This binding site mixes chemistries that are awkward to satisfy together. Nonpolar side chains that would gain from burial lie among acidic and basic ones, spread over β-strands and loops. A binder must cover the greasy parts without stripping water from charges it cannot pair. The target is an Ig-like domain-containing protein from Ovalentaria, possibly just one domain of it, and the binder is a 76-residue helical minibinder.

Target sequence: MYRRLFVVASLLSSYMGGSSAQDQPVHVLAFAGGDVILPCSFHISDKEDFPTVEWSKEGLKPDVVFLYRDGCEAYEMKNPVFEYRTSLIMKELKDGNISLRISNVQVPDTGKYQCLIFQKNVARKVTTVELFVVGRFITG

Starting binder: MTAREKLKEAIADQAMIMRSNYHKYADTSFKLNQEKKKKNGSKKKQKSYEAKLKTYSKAYSAARKENRRLKKELAQ

The two are predicted to dock like this:
Amino acid sequence: MYRRLFVVASLLSSYMGGSSAQDQPVHVLAFAGGDVILPCSFHISDKEDFPTVEWSKEGLKPDVVFLYRDGCEAYEMKNPVFEYRTSLIMKELKDGNISLRISNVQVPDTGKYQCLIFQKNVARKVTTVELFVVGRFITG
Amino acid sequence: MTAREKLKEAIADQAMIMRSNYHKYADTSFKLNQEKKKKNGSKKKQKSYEAKLKTYSKAYSAARKENRRLKKELAQ
Repeated sequence: MYRRLFVVASLLSSYMGGSSAQDQPVHVLAFAGGDVILPCSFHISDKEDFPTVEWSKEGLKPDVVFLYRDGCEAYEMKNPVFEYRTSLIMKELKDGNISLRISNVQVPDTGKYQCLIFQKNVARKVTTVELFVVGRFITG
Repeated sequence: MTAREKLKEAIADQAMIMRSNYHKYADTSFKLNQEKKKKNGSKKKQKSYEAKLKTYSKAYSAARKENRRLKKELAQ
């Protein structure tokens, strides 16, 4: 793998599973009725204001699962399926932990979620999480 | 499409308009604040940003109002 491919591979490793948080989707397994945390973290910069944070789910309309700016959730844009069921871990925001808590997950919550931050008019995807929610069978 | 499905789609459409203007407002507000902090900042740029903020705020508020009205209708 040559000089050019190494450079590309290094950038792709950052996305696809190398030494950075952007490499490949994180997979999370959950059981219906439980609570789950979809992991996402970014590096806090002293020179920049805290970013707008958006969690979205592919295939939804509206696709917003959680939206946060300036200390407040902007809840009126979110998909009704997630109304009152999503939050951030407020104590850990100062450390760059913007992981999403989803309460009372159900099988339809299965899917691909993106963690985005908005800095200086630019959206940057931080993490993609594939959530799999397993239904519960009661066999007796 | 049923009437309830049409309501849900209209609610979603308004939420997408809200989302778009929410981000545009935040971005423009940041740019205005940065321009105000400059020692030699442009008053022309500040006025342009202020005009954009009014546009985005109005569009956001109108979509929010319609979104809330549609949600009330759906809840019946």

All structures and binding outcomes here come from computation, and none has been measured. Each mutant carries one swap in the binder and is compared with the baseline, the best design up to that point.

## Phe30Lys

Phe30Lys, on the binder's first helix, is predicted to impair binding. The original ring rests against Lys120 in a target loop, whereas the mutant cannot be placed reliably on the target. Trading an aromatic surface for a positive charge beside another lysine plausibly costs packing and adds repulsion.

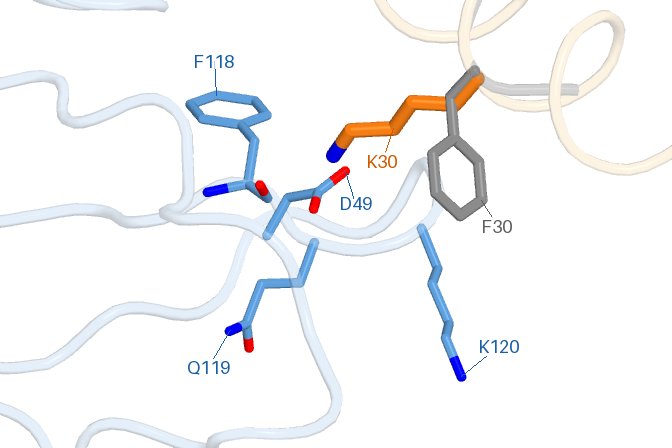
Phe30Lys is shown near target Phe118, Gln119 and Lys120, with the old side chain gray, the new one orange and target residues blue. Each close-up shows one of several predicted models, with close polar atoms joined by dashes; the text counts only contacts that most of the models share.

## Phe30Tyr

The calculation strongly favors Phe30Tyr, which becomes the baseline. The ring now lies against target Val122 instead of Lys120. Contacts also shift farther along the helix: binder Ala12 reaches target Pro62, and binder Met16 and Arg19 reach target Asp63. Meanwhile, Arg19 leaves target Met77, and binder Tyr22 leaves target Leu67 and Ala74. No hydrogen bond appears for the added hydroxyl, so the gain may come from this resettling of the helix.

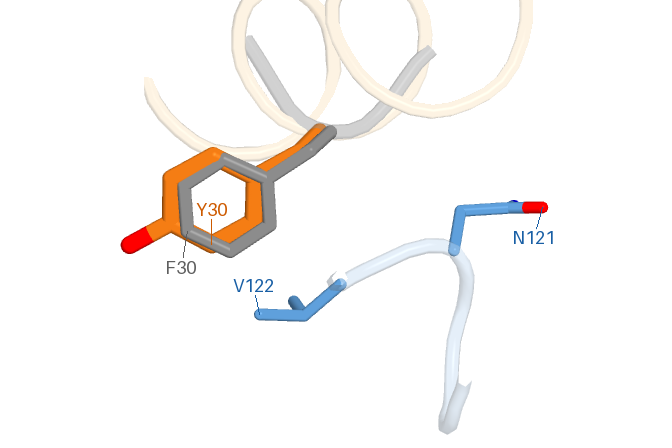
Phe30Tyr is shown with target Asn121 and Val122.

## Tyr22Gly

Tyr22Gly is predicted to impair binding severely. In the baseline, this first-helix tyrosine packs against Phe118 on a target strand. Glycine only grazes target Phe118 and Ala123, and the binder sits in a different position. Removing the ring probably leaves nonpolar surface uncovered, and glycine's flexibility may also weaken the helix.

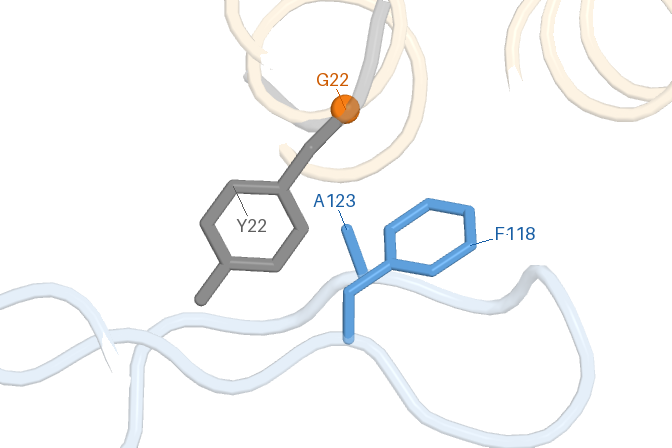
Tyr22Gly is shown with target Phe118 and Ala123.

## Arg19Met

Arg19Met is heavily disfavored by the calculation. Arg19, in the first helix, forms salt bridges with target Glu54 and Asp63 and lies against target Val64. With methionine, no dependable binding arrangement emerges. Methionine is long and flexible too, but it cannot pair with carboxylates, which suggests that arginine's charged tip matters.

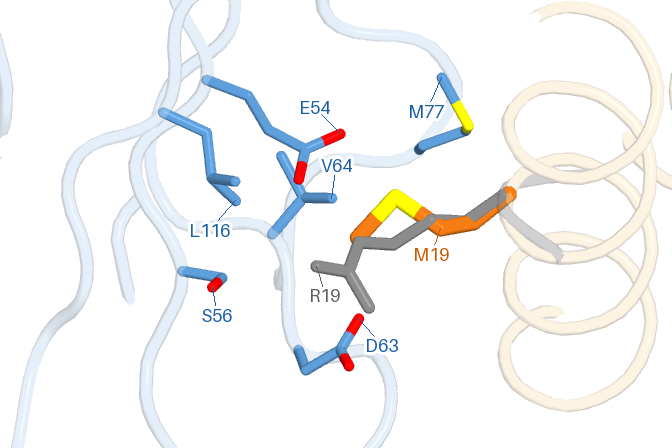
Arg19Met is shown with target Glu54, Asp63, Val64 and their neighbors.

## Ala12Glu

With Ala12Glu, predicted binding falls sharply. The alanine, early in the first helix, nestles against target Lys61 and Pro62, and the mutant's placement is uncertain. A glutamate near a lysine might look attractive, but there may be too little room for it, and target Asp63 lies in the same loop.

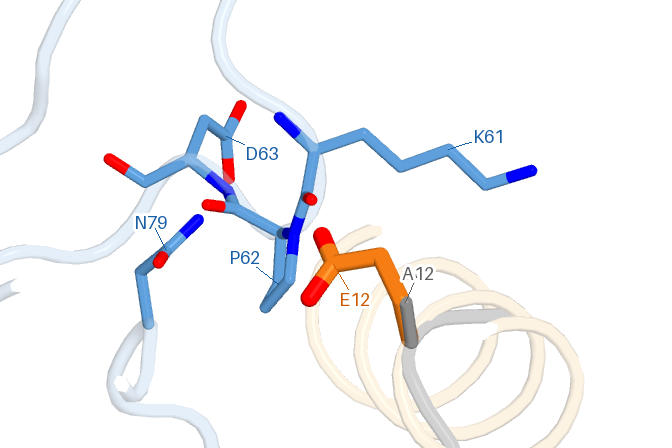
Ala12Glu is shown with target Lys61, Pro62 and Asp63.

## Arg19Leu

The calculation also weighs heavily against Arg19Leu. No convincing complex replaces the one in which arginine bridges target Glu54 and Asp63. Leucine suits helices and could in principle pack on target Val64, but it offers those acids nothing.

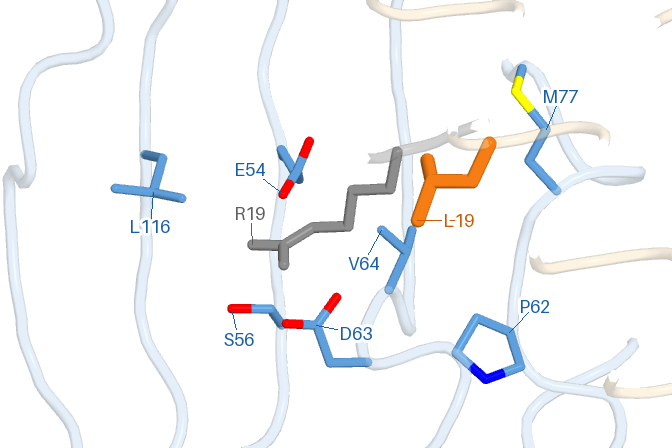
Arg19Leu is shown among target residues including Glu54, Asp63 and Val64.

## Arg19Phe

Arg19Phe is likewise predicted to impair binding greatly. Again the model finds no trustworthy fit once the salt bridges to target Glu54 and Asp63 are unavailable. Flexible, branched and aromatic replacements all fare badly, so the likeliest common cause is the loss of positive charge and hydrogen-bond donors.

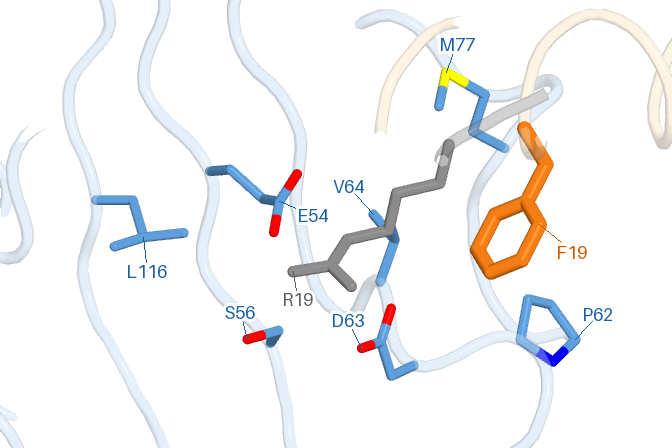
Arg19Phe is shown with target Glu54, Asp63, Val64 and surrounding residues.

## Asp13Trp

Asp13Trp is disfavored by a wide margin in the calculation. This first-helix aspartate forms a salt bridge with target Lys61, while the tryptophan mutant has no well-defined position on the target. The lost charge pair and the added bulk could each be responsible, and this swap cannot separate them.

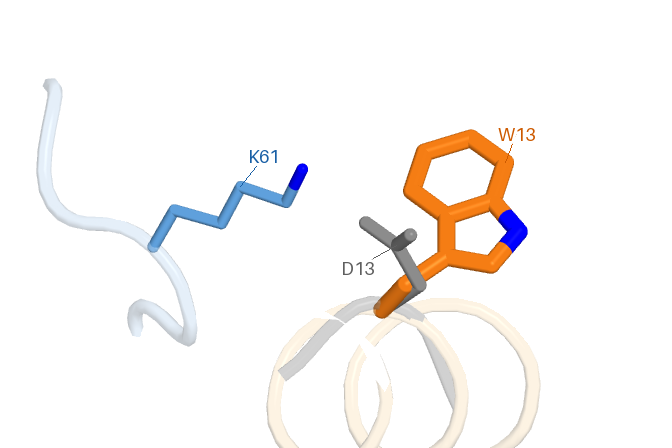
Asp13Trp is shown beside target Lys61.

## Ala26Phe

Ala26Phe is predicted to improve binding and is carried forward into the baseline. The alanine, a helical turn beyond binder Tyr22, touches target Phe118 and Asn121. Phenylalanine keeps the Phe118 contact and reaches Thr52 on a target strand, probably filling space that a methyl group leaves empty.

Other changes may contribute. Binder Asp27 gains a salt bridge with target Arg124, binder Tyr30 adds packing on target Ala123, and binder Tyr60 donates or accepts a hydrogen bond with target Arg69. Binder Ser29 loses contact with target Asn121.

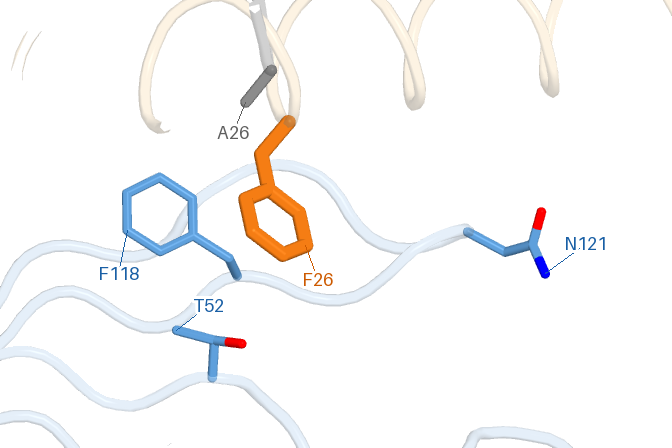
Ala26Phe is shown with target Thr52, Phe118 and Asn121.

## Arg64Lys

Arg64Lys, on the binder's second helix, leaves predicted binding about the same. Both side chains pack against target Glu76 and form a salt bridge with it, so either positive group appears adequate. The baseline keeps arginine.

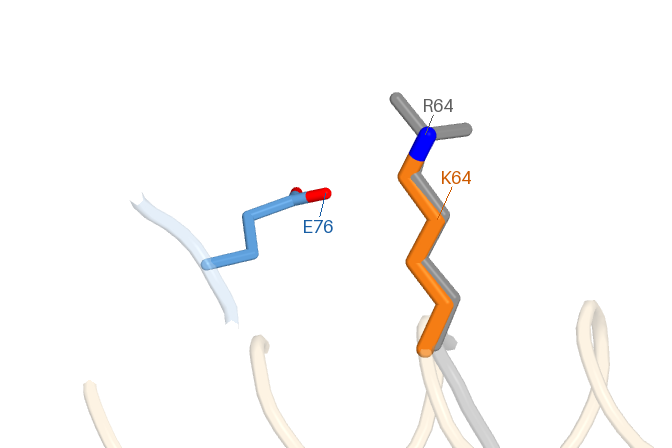
Arg64Lys is shown with target Glu76.

## Ala12Leu

A large loss of binding is predicted for Ala12Leu. Leucine touches target Lys61 and Pro62 just as alanine does, so the contacts alone do not explain it. Since both a charged and a nonpolar larger residue do badly here, size is the likely problem: the helix may need to approach this loop closely.

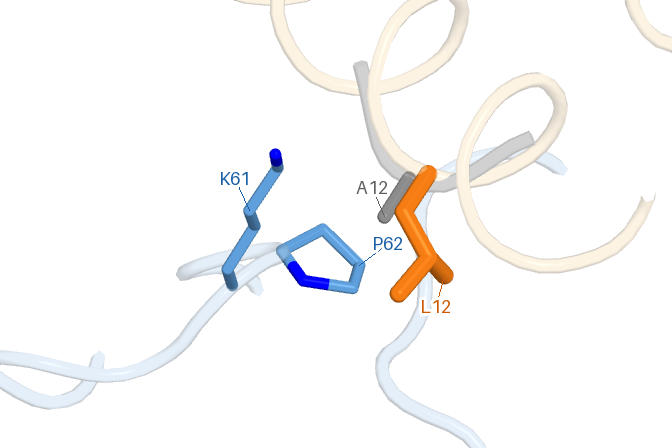
Ala12Leu is shown against target Lys61 and Pro62.

## Tyr60His

The calculation is essentially indifferent to Tyr60His. The second-helix tyrosine hydrogen-bonds to target Arg69, whereas the shorter histidine only brushes target Met77. That bond seems to add little, perhaps because water can replace it. Tyrosine stays in the baseline.

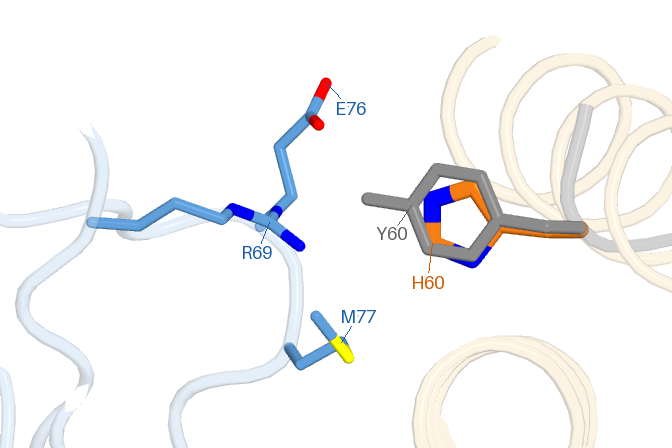
Tyr60His is shown with target Arg69, Glu76 and Met77.

## Asn33Glu

Asn33Glu makes little difference to predicted binding and is not kept. Asparagine, late in the first helix, packs on target Lys120 and hydrogen-bonds to its backbone. Glutamate makes only a glancing contact with target Asn121, which suggests that the original interactions are dispensable.

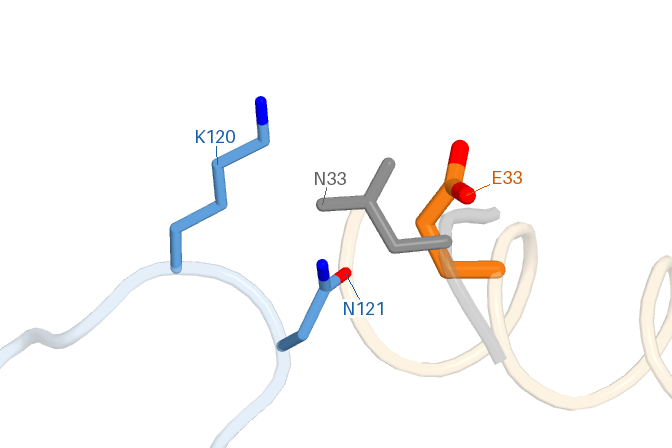
Asn33Glu is shown near target Lys120 and Asn121.

## Arg68Glu

Despite reversing a charge, Arg68Glu is neither favored nor disfavored by the calculation. The second-helix arginine forms a salt bridge with target Glu76, while glutamate has no lasting contact with the target. Binder Met18 now packs on Glu76, and binder Arg64 is still available to pair with it, so either may cushion the loss. The baseline is unchanged.

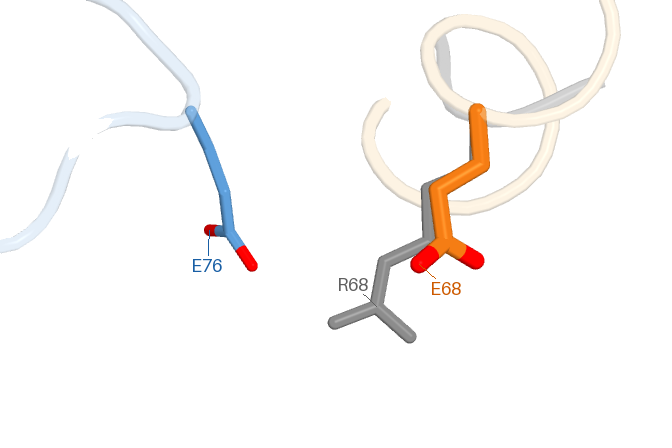
Arg68Glu is shown with target Glu76.

## Ala15Ser

Ala15Ser is predicted to impair binding markedly, though it adds only a hydroxyl. This first-helix alanine packs against target Pro62 and Met77, whereas serine merely skims target Glu76 and Met77. A polar group is probably costly in this snug nonpolar spot, and serine also supports a helix less well.

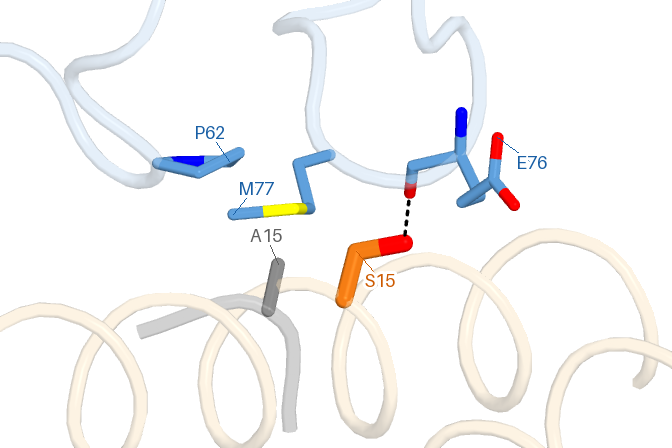
Ala15Ser is shown with target Pro62, Glu76 and Met77.

## Tyr30Phe

Predicted binding holds roughly steady with Tyr30Phe, and the baseline retains tyrosine. Either ring packs on target Asn121, Val122 and Ala123, so the hydroxyl appears unnecessary here. Yet the opposite swap brought a large predicted gain earlier. The binder now contains Phe26, which may hold the helix in place whichever ring occupies position 30. A swap's value can depend on its neighbors.

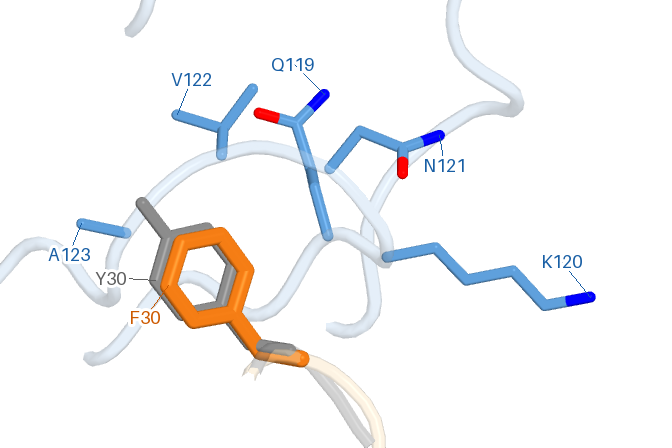
Tyr30Phe is shown along the target loop from Gln119 to Ala123.

## Lys37Met

Lys37Met has no appreciable effect in the calculation and is left out. This first-helix lysine hardly reaches target Asn121, and methionine makes no persistent contact. The position probably lies beyond the useful interface.

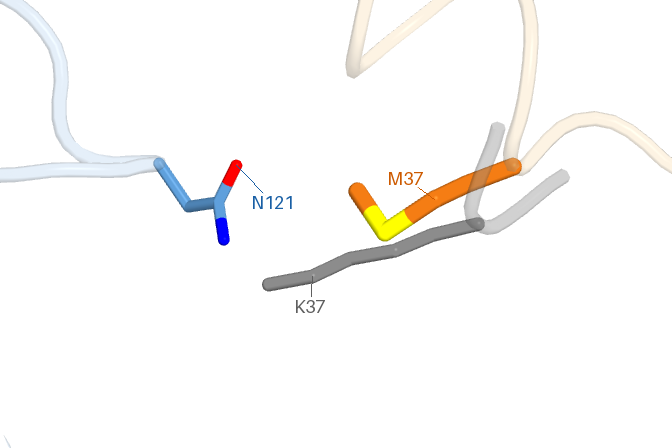
Lys37Met is shown near target Asn121.

## What the target asks of a binder

The best design overall carries Phe30Tyr and Ala26Phe. It is strongly favored over the starting binder by the calculation, and its interface is modelled with confidence.

Best design: MTAREKLKEAIADQAMIMRSNYHKYFDTSYKLNQEKKKKNGSKKKQKSYEAKLKTYSKAYSAARKENRRLKKELAQ

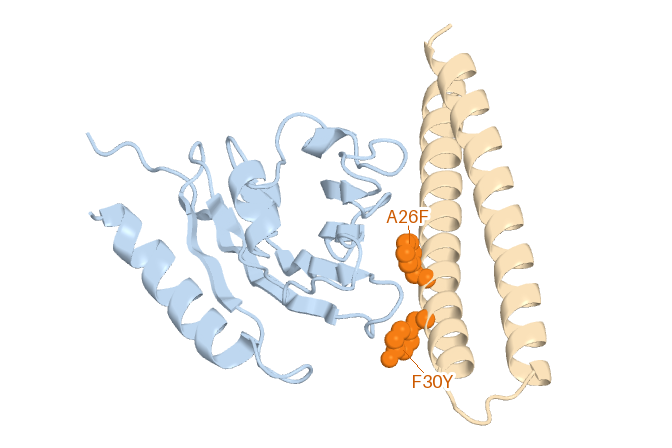
The complete complex shows the target in pale blue and the binder in pale orange, with orange spheres marking the side chains changed by Ala26Phe and Phe30Tyr.

The predictions favor an interface carried mainly by one face of the binder's first helix. At one end, they prefer small, nonpolar alanines at binder positions 12 and 15, close to target Pro62, with binder Asp13 paired to target Lys61. In the middle, they favor binder Arg19 bridging target Glu54 and Asp63. Beyond it, they favor aromatic rings: binder Tyr22 and Phe26 over target Phe118, then tyrosine or phenylalanine at position 30 against the target loop around Val122.

The changes to avoid, by these predictions, are larger residues at binder position 12, tryptophan at 13, a hydroxyl at 15, nonpolar replacements at 19, loss of the ring at 22 and lysine at 30. Binder positions 33, 37, 60, 64 and 68 each tolerate the single swap tried, so they look like the places with the most freedom, provided the first helix keeps its close packing and charge pairs.